# Side-chain changes in a minibinder against a Demerecviridae tail protein

The target is a tail protein from unclassified Demerecviridae, or possibly one domain of it.

Target sequence: MSYLNEKTLDIVLEEYADFGYQLRFSQVNEECTPHPVTGEPTNCKEVSAPLPVDTLVFTGSISDSLGDDRVILEDFTISMISAAGGVIEMILSKAQVIALAGARPISQKAGERQRLIGYYDLICFDAAGDVTTRIIEGKVYVSDGVTT

Starting binder: QNLENKREASLEVLWDKRTKILTIRIEVRNGLDVTVKEEVLHVESEARVDELTEEAIHALSEAAAQLDGEEEVEFEEGDQPNFKVLYIKVEFN

A model of the two together, with the target as the first chain:
Amino acid sequence: MSYLNEKTLDIVLEEYADFGYQLRFSQVNEECTPHPVTGEPTNCKEVSAPLPVDTLVFTGSISDSLGDDRVILEDFTISMISAAGGVIEMILSKAQVIALAGARPISQKAGERQRLIGYYDLICFDAAGDVTTRIIEGKVYVSDGVTT
Amino acid sequence: QNLENKREASLEVLWDKRTKILTIRIEVRNGLDVTVKEEVLHVESEARVDELTEEAIHALSEAAAQLDGEEEVEFEEGDQPNFKVLYIKVEFN
């Protein structure tokens, strides 16, 4: 499975809450009307449809760095919400979020609510083609609360 | 209470392969406040389109970080004879 580009999309964890990131995948095709006499394509338009994910295996992890000596901090739980509809969810429990926030304590700078704790990716394996693709990657931040 | 107001950020990238016109549009909605940034460029090379697309995704990610909360993310992609398209929307409840 291939997308236009590898996508970098950062995520922000709320220190005192579960994390849930619902992802919906669609594909855009071109549909045309054959000319009734010549058969040539006419009136072409973009058509969006769900991208079925029922044959795909998703895995995702958070690490402390991007190098060869990186440490995996937590794994996402991946839930397939609608296989035919192309919908999955990436989940971290509150306990996992607390562990991530506590493992990398950083002094907050004035006016800064978010601190970098690590990096994540989401990998998709398609056994039919023996293809593995990193479909999303990014930085992981924790948003520290203002209410104390 | 503005719980019914939409909070979202979206990116649309469309490359017309015939005209070589690349359109990149980022829209951020916070209730009634809507910010739109749109660029229209002439880009001959798909490699350059891919570079600009990645930069735009980074810009979207920074915009979406301002809208913390429970999230839904939509991805629409197409690579067809006449166009290449990417659409990403991040919504908050």

Every structure and every effect on binding described here is computed, not measured.

## Helix 1 and the loop that follows it

The first variant, H58L/A65Q, is less likely to bind than the starting design, by the model. Both changes lie in the binder's helix 1, where His58 has no lasting contact with the target and Ala65 only grazes the target's Val12 and Gln114. The variant cannot be placed reliably on the target, so its new contacts are unknown, and neither change can be blamed alone. The starting binder remains the working design, the best so far, on which each variant is built and against which it is judged.

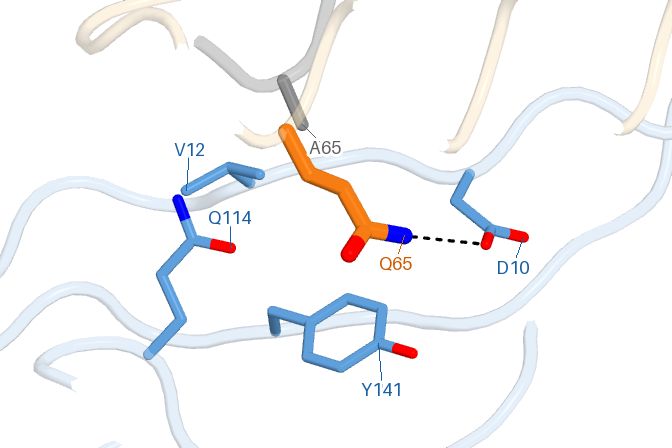
The A65Q change, with the old side chain in gray, the new one in orange, and target residues Asp10, Val12, Gln114 and Tyr141 in blue. Throughout, dashed lines are the polar contacts of just the one model drawn; the discussion ignores those that don't recur across predictions.

With D68Y, predicted affinity falls sharply. The binder's Asp68 sits in a loop close to the target's Glu14, and both are negatively charged. Tyrosine removes that repulsion but brings in a large ring, which may be hard to accommodate. No dependable model of the complex is available to check this.

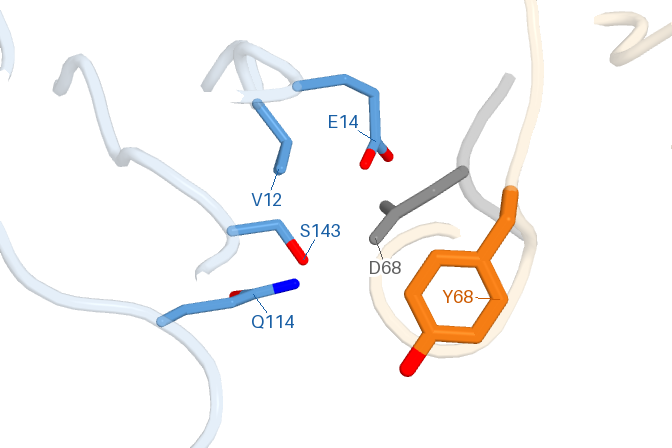
D68Y laid onto the working design's pose, near target residues Val12, Glu14, Gln114 and Ser143.

D68A also lowers predicted affinity, though less steeply, and again the binding position is uncertain. Alanine removes the charge without adding bulk, so size cannot be the whole explanation at this loop position. Eliminating a pair of like charges does not automatically help.

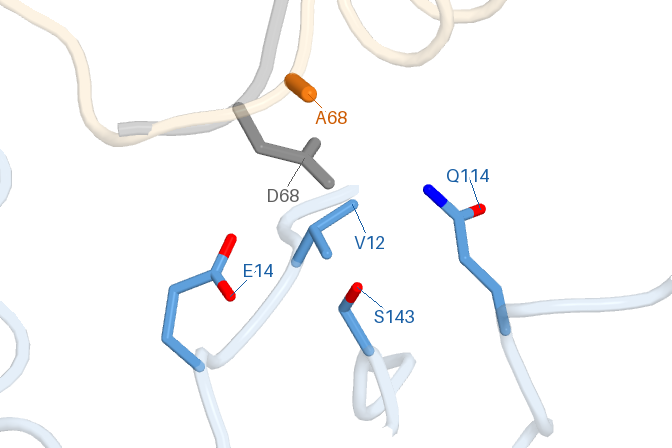
D68A overlaid on the working design, with the target's Val12, Glu14, Gln114 and Ser143.

## Strands 4 and 5 and their surroundings

The E77L variant is far less likely to bind, by the model. The binder's strand 4 pairs with a target strand, and Glu77 takes part through backbone hydrogen bonds to the target's Ser26 and Val28. Its side chain lies against the target's Lys7 and forms a salt bridge with it. Leucine cannot supply that charge, a plausible reason why the variant finds no convincing fit.

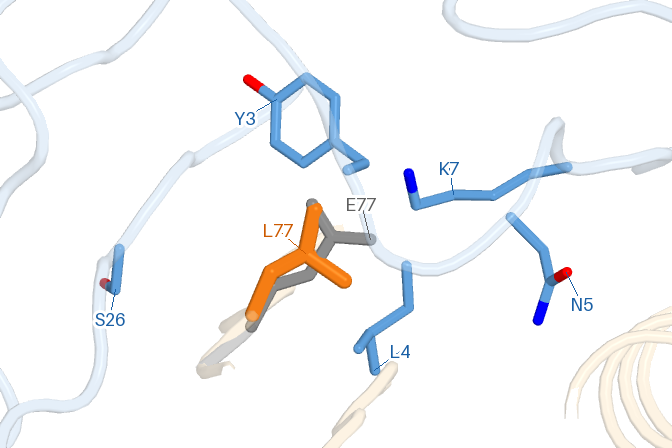
E77L set on the working design's pose, beside target residues Asn5, Lys7 and Ser26.

Predicted affinity drops steeply with G78I. Gly78, also in strand 4, only brushes the target's Val28. Glycine fits tight spaces and backbone shapes that a branched isoleucine cannot, and either property could matter, although the variant's contacts are unresolved.

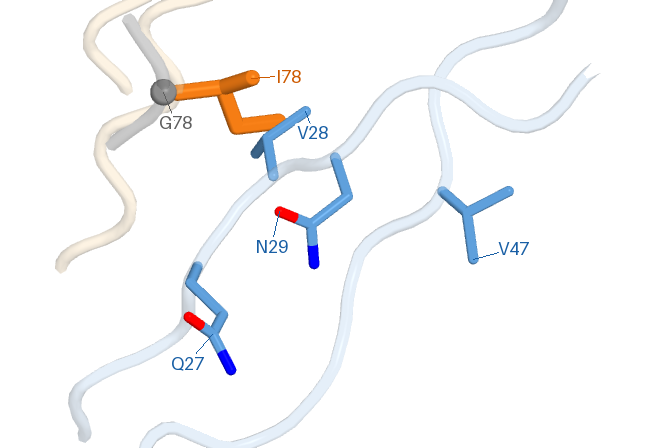
G78I superimposed on the working design, near the target's Gln27, Val28, Asn29 and Val47.

E77D/F83V causes another large fall in predicted affinity. Aspartate keeps the charge that faces the target's Lys7 but has a shorter reach. In strand 5, valine replaces an aromatic ring that rests on the target's Val28, Glu30 and Glu46. Either loss could be responsible, and no trustworthy complex emerges to separate them.

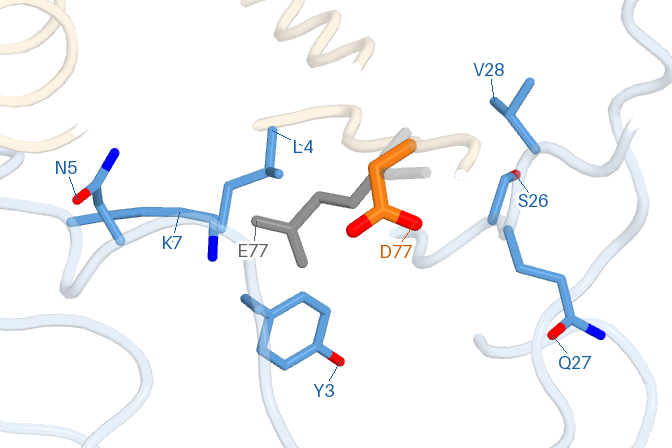
E77D laid over the working design, with target residues including Lys7, Ser26 and Val28.

K84L makes binding much less likely, by the model. Lys84 in strand 5 has no persistent partner on the target, and the leucine variant has no well-defined placement. The contacts do not explain this result.

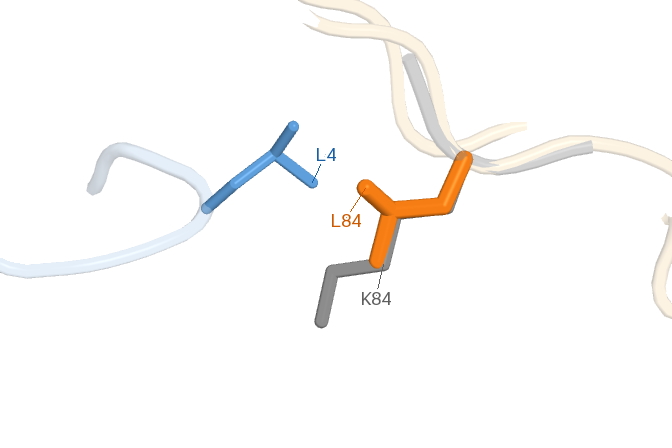
K84L placed on the working design's pose, with the target's Leu4.

For E72Q/K84I, predicted affinity again falls a long way. Glu72 in strand 4 lies against the target's Gln22 and hydrogen-bonds to it. Glutamine could in principle do the same, but the modelled complex is too uncertain to tell. Since replacing Lys84 alone is already costly, the loss cannot be pinned on E72Q.

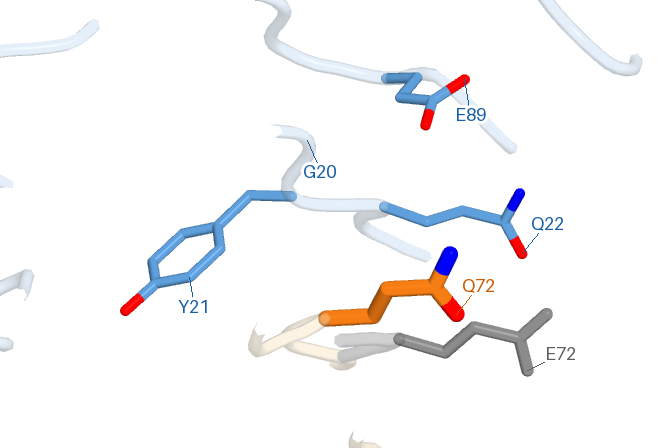
E72Q beside target residues Gly20, Tyr21, Gln22 and Glu89.

D68P, in the loop leading into strand 4, leaves the binder far less likely to bind, by the model. Proline removes the negative charge near the target's Glu14 and restricts the backbone. As with tyrosine and alanine here, no clear binding arrangement results, so the cause stays open.

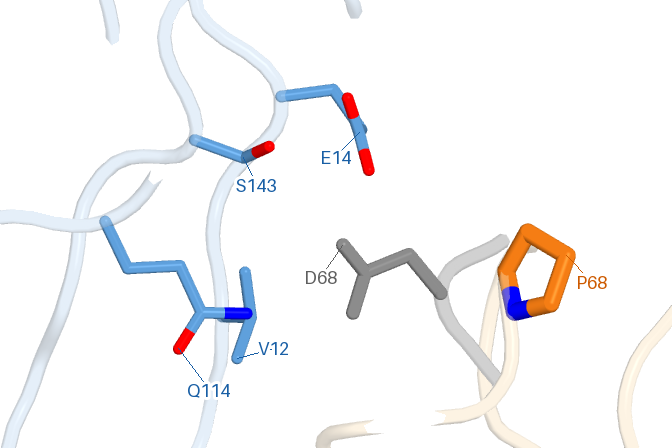
D68P overlaid on the working design, near the target's Val12, Glu14, Gln114 and Ser143.

With T53L/E77L, predicted affinity falls heavily and the binder's position is again unsettled. Thr53 in helix 1 makes no steady contact with the target. E77L gives up the salt bridge to the target's Lys7 and is damaging by itself, and the helix change does not rescue it.

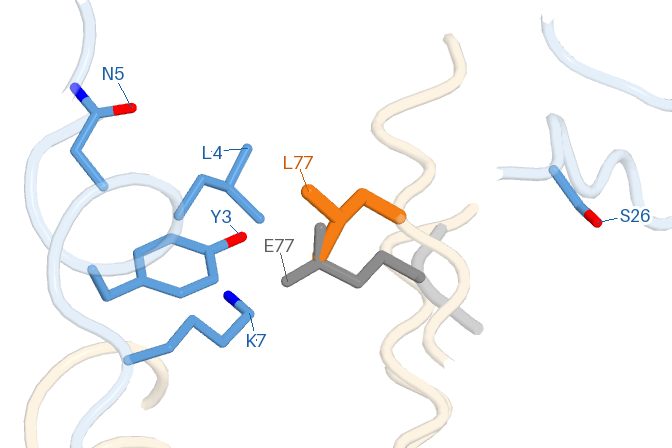
The E77L change of this pair, with target residues Tyr3, Asn5, Lys7 and Ser26.

The E77T variant is also much less likely to bind, by the model. Threonine generally suits strands, but it is short and uncharged. Its contacts cannot be read with confidence, yet the result suggests that a preference for strands is no substitute for pairing with the target's Lys7.

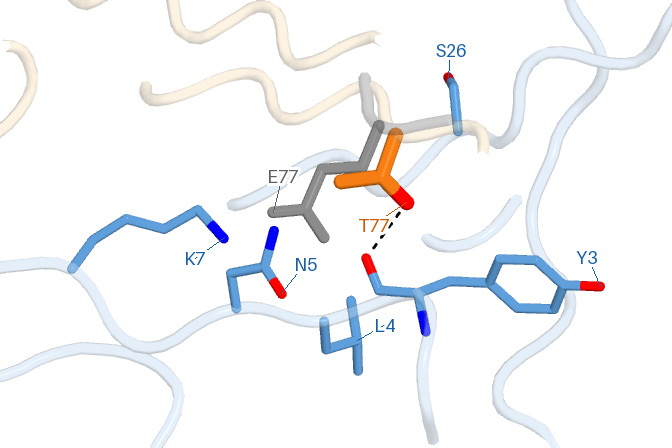
E77T near the target's Tyr3, Leu4, Asn5, Lys7 and Ser26.

S61Y/E77N sharply reduces predicted affinity. Ser61 in helix 1 hydrogen-bonds to the backbone of the target's Asp10, and tyrosine is much bulkier. Asparagine at 77 is polar but cannot form a salt bridge. The complex is poorly defined and the two effects are entangled, but every replacement of Glu77 fits a need for both its length and its charge. None of the changes so far is carried forward.

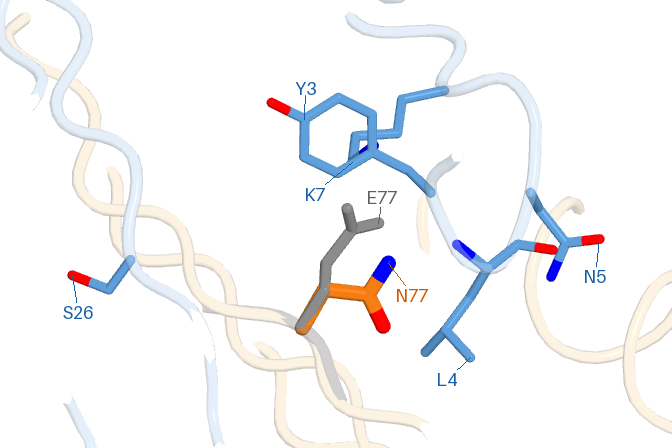
E77N superimposed on the working design, beside target residues Asn5, Lys7 and Ser26.

## Where the loop meets strand 4

With E71A, predicted affinity rises sharply. Glu71 in strand 4 lies against the target's Tyr21 and hydrogen-bonds to it, while its backbone pairs with the target's Gln22. Ala71 loses the side-chain bond, keeps the other contacts and adds backbone pairing with the target's Gly20. Elsewhere, the binder's Ser61 gains a hydrogen bond to the target's Asp10, and its Val73 now meets the target's Leu9.

A small, neutral side chain probably lets this end of the strand settle against the target, which appears to be worth more than the lost bond. E71A enters the working design.

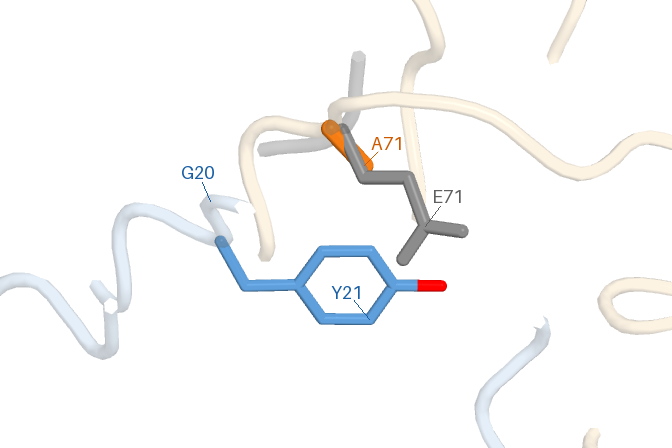
E71A with the target's Gly20 and Tyr21.

On this background, D68P leaves predicted affinity about unchanged. Asp68 now rests against the target's Val12 and is still near its Glu14. Pro68 only skims Glu14, while the binder's Glu70 gains contact with the target's Phe19 and Gly20. The same change is very costly in the starting design, so a better-seated strand may make the loop more tolerant. The proline is not kept.

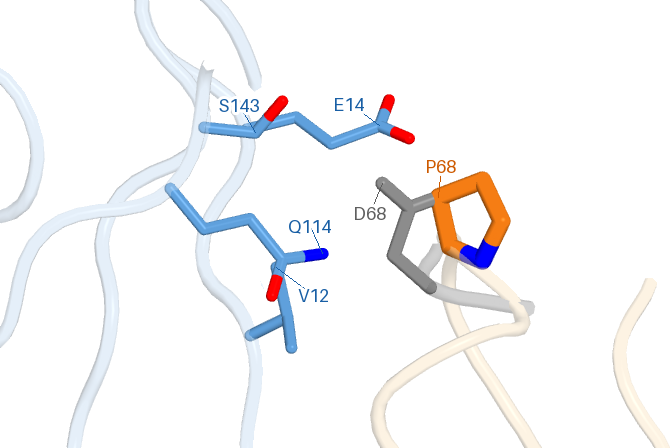
D68P among target residues Val12, Glu14, Gln114 and Ser143.

The L67F variant is more likely to bind, by the model. Leu67 in the loop has no regular contact with the target, and even Phe67 only grazes the target's Val12. The gains appear next door: the binder's Asp68 leans on the target's Ser143 and hydrogen-bonds to it, and the binder's Gly69 pairs with the backbone of Val12. The ring may therefore act indirectly, by shaping the loop. L67F joins E71A in the working design.

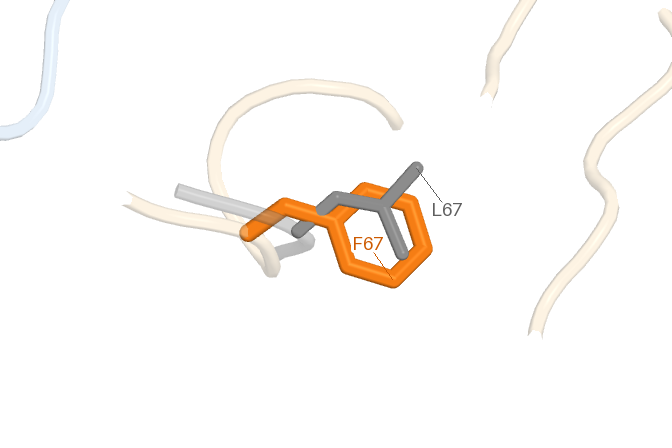
L67F, with no target residue close enough to be drawn.

Predicted affinity holds roughly level with E72L. In the working design, Glu72 of strand 4 now makes only glancing contact with the target's Gln22, whereas leucine sits against it. The binder's Glu74 gains a salt bridge to the target's Arg24, but its Gly69 loses the backbone bond to the target's Val12. These effects may cancel, and Glu72 stays.

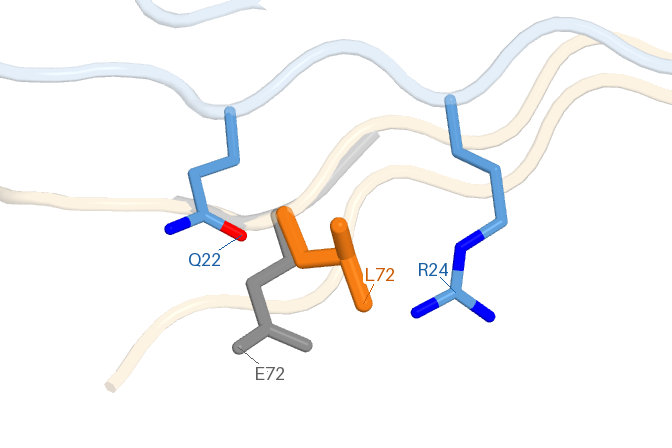
E72L beside the target's Gln22 and Arg24.

## Helix 1 and strand 5

L60H/Y87R raises predicted affinity. Neither Leu60 in helix 1 nor Tyr87 in strand 5 has a steady target contact beforehand. His60 just reaches the target's Leu9, while the long, positive Arg87 forms a salt bridge with the target's Glu46. The binder's Asn82 also gains a backbone hydrogen bond to the target's Glu30, and its Leu86 comes to rest on the target's Lys7. The charge pair is an attractive explanation, but neither change is tested alone. Both are carried forward.

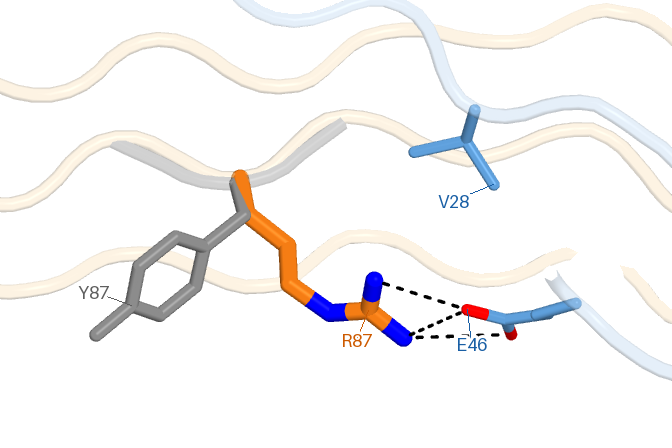
Y87R with target residues Val28 and Glu46.

## The whole interface

The best design overall carries L60H/L67F/E71A/Y87R. By the model, it is far more likely to bind than the starting design, and its interface is predicted with confidence.

Final binder: QNLENKREASLEVLWDKRTKILTIRIEVRNGLDVTVKEEVLHVESEARVDELTEEAIHAHSEAAAQFDGEAEVEFEEGDQPNFKVLRIKVEFN

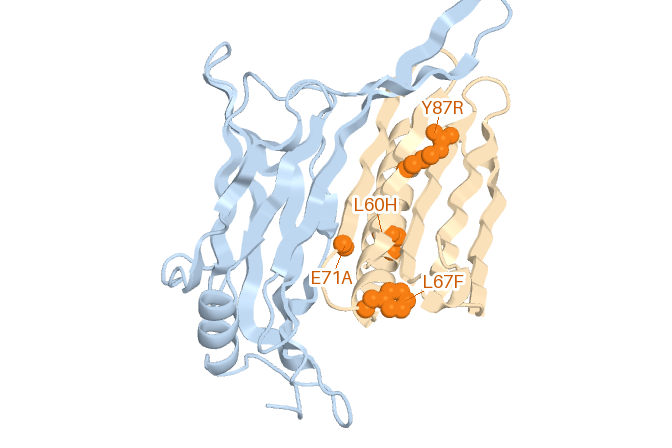
The whole final complex, with the target in pale blue, the binder in pale orange and the side chains that differ from the start as orange spheres.

The predictions favor a binder whose strand 4 pairs, backbone to backbone, with the target from Gly20 to Val28. Binder positions 71, 73, 75 and 77 carry that pairing. At 71, a small alanine is strongly preferred to glutamate beside the target's Tyr21. Val73 and Phe75, though never varied, supply hydrophobic contact with the target's Leu9, Tyr21, Leu23, Phe25 and Ile136. At 77, the preference is for glutamate, which reaches the target's Lys7 and Asn5.

On strand 5, the favored design keeps aromatic Phe83 against the target's Val28, Glu30 and Glu46, and offers that last residue a positive partner in Arg87, introduced together with His60. In helix 1, small, polar Ser61 bonds to the target's Asp10. In the loop, phenylalanine is preferred to leucine at 67, and Asp68 bonds to the target's Ser143 despite the like charge nearby.

The predictions argue against shortening or neutralizing the binder's Glu77, putting a bulky residue at Gly78, or making Lys84 hydrophobic, and they show no gain from replacing Asp68. Most of these warnings come from the starting design, and as D68P shows, the cost of a change can depend on the rest of the interface.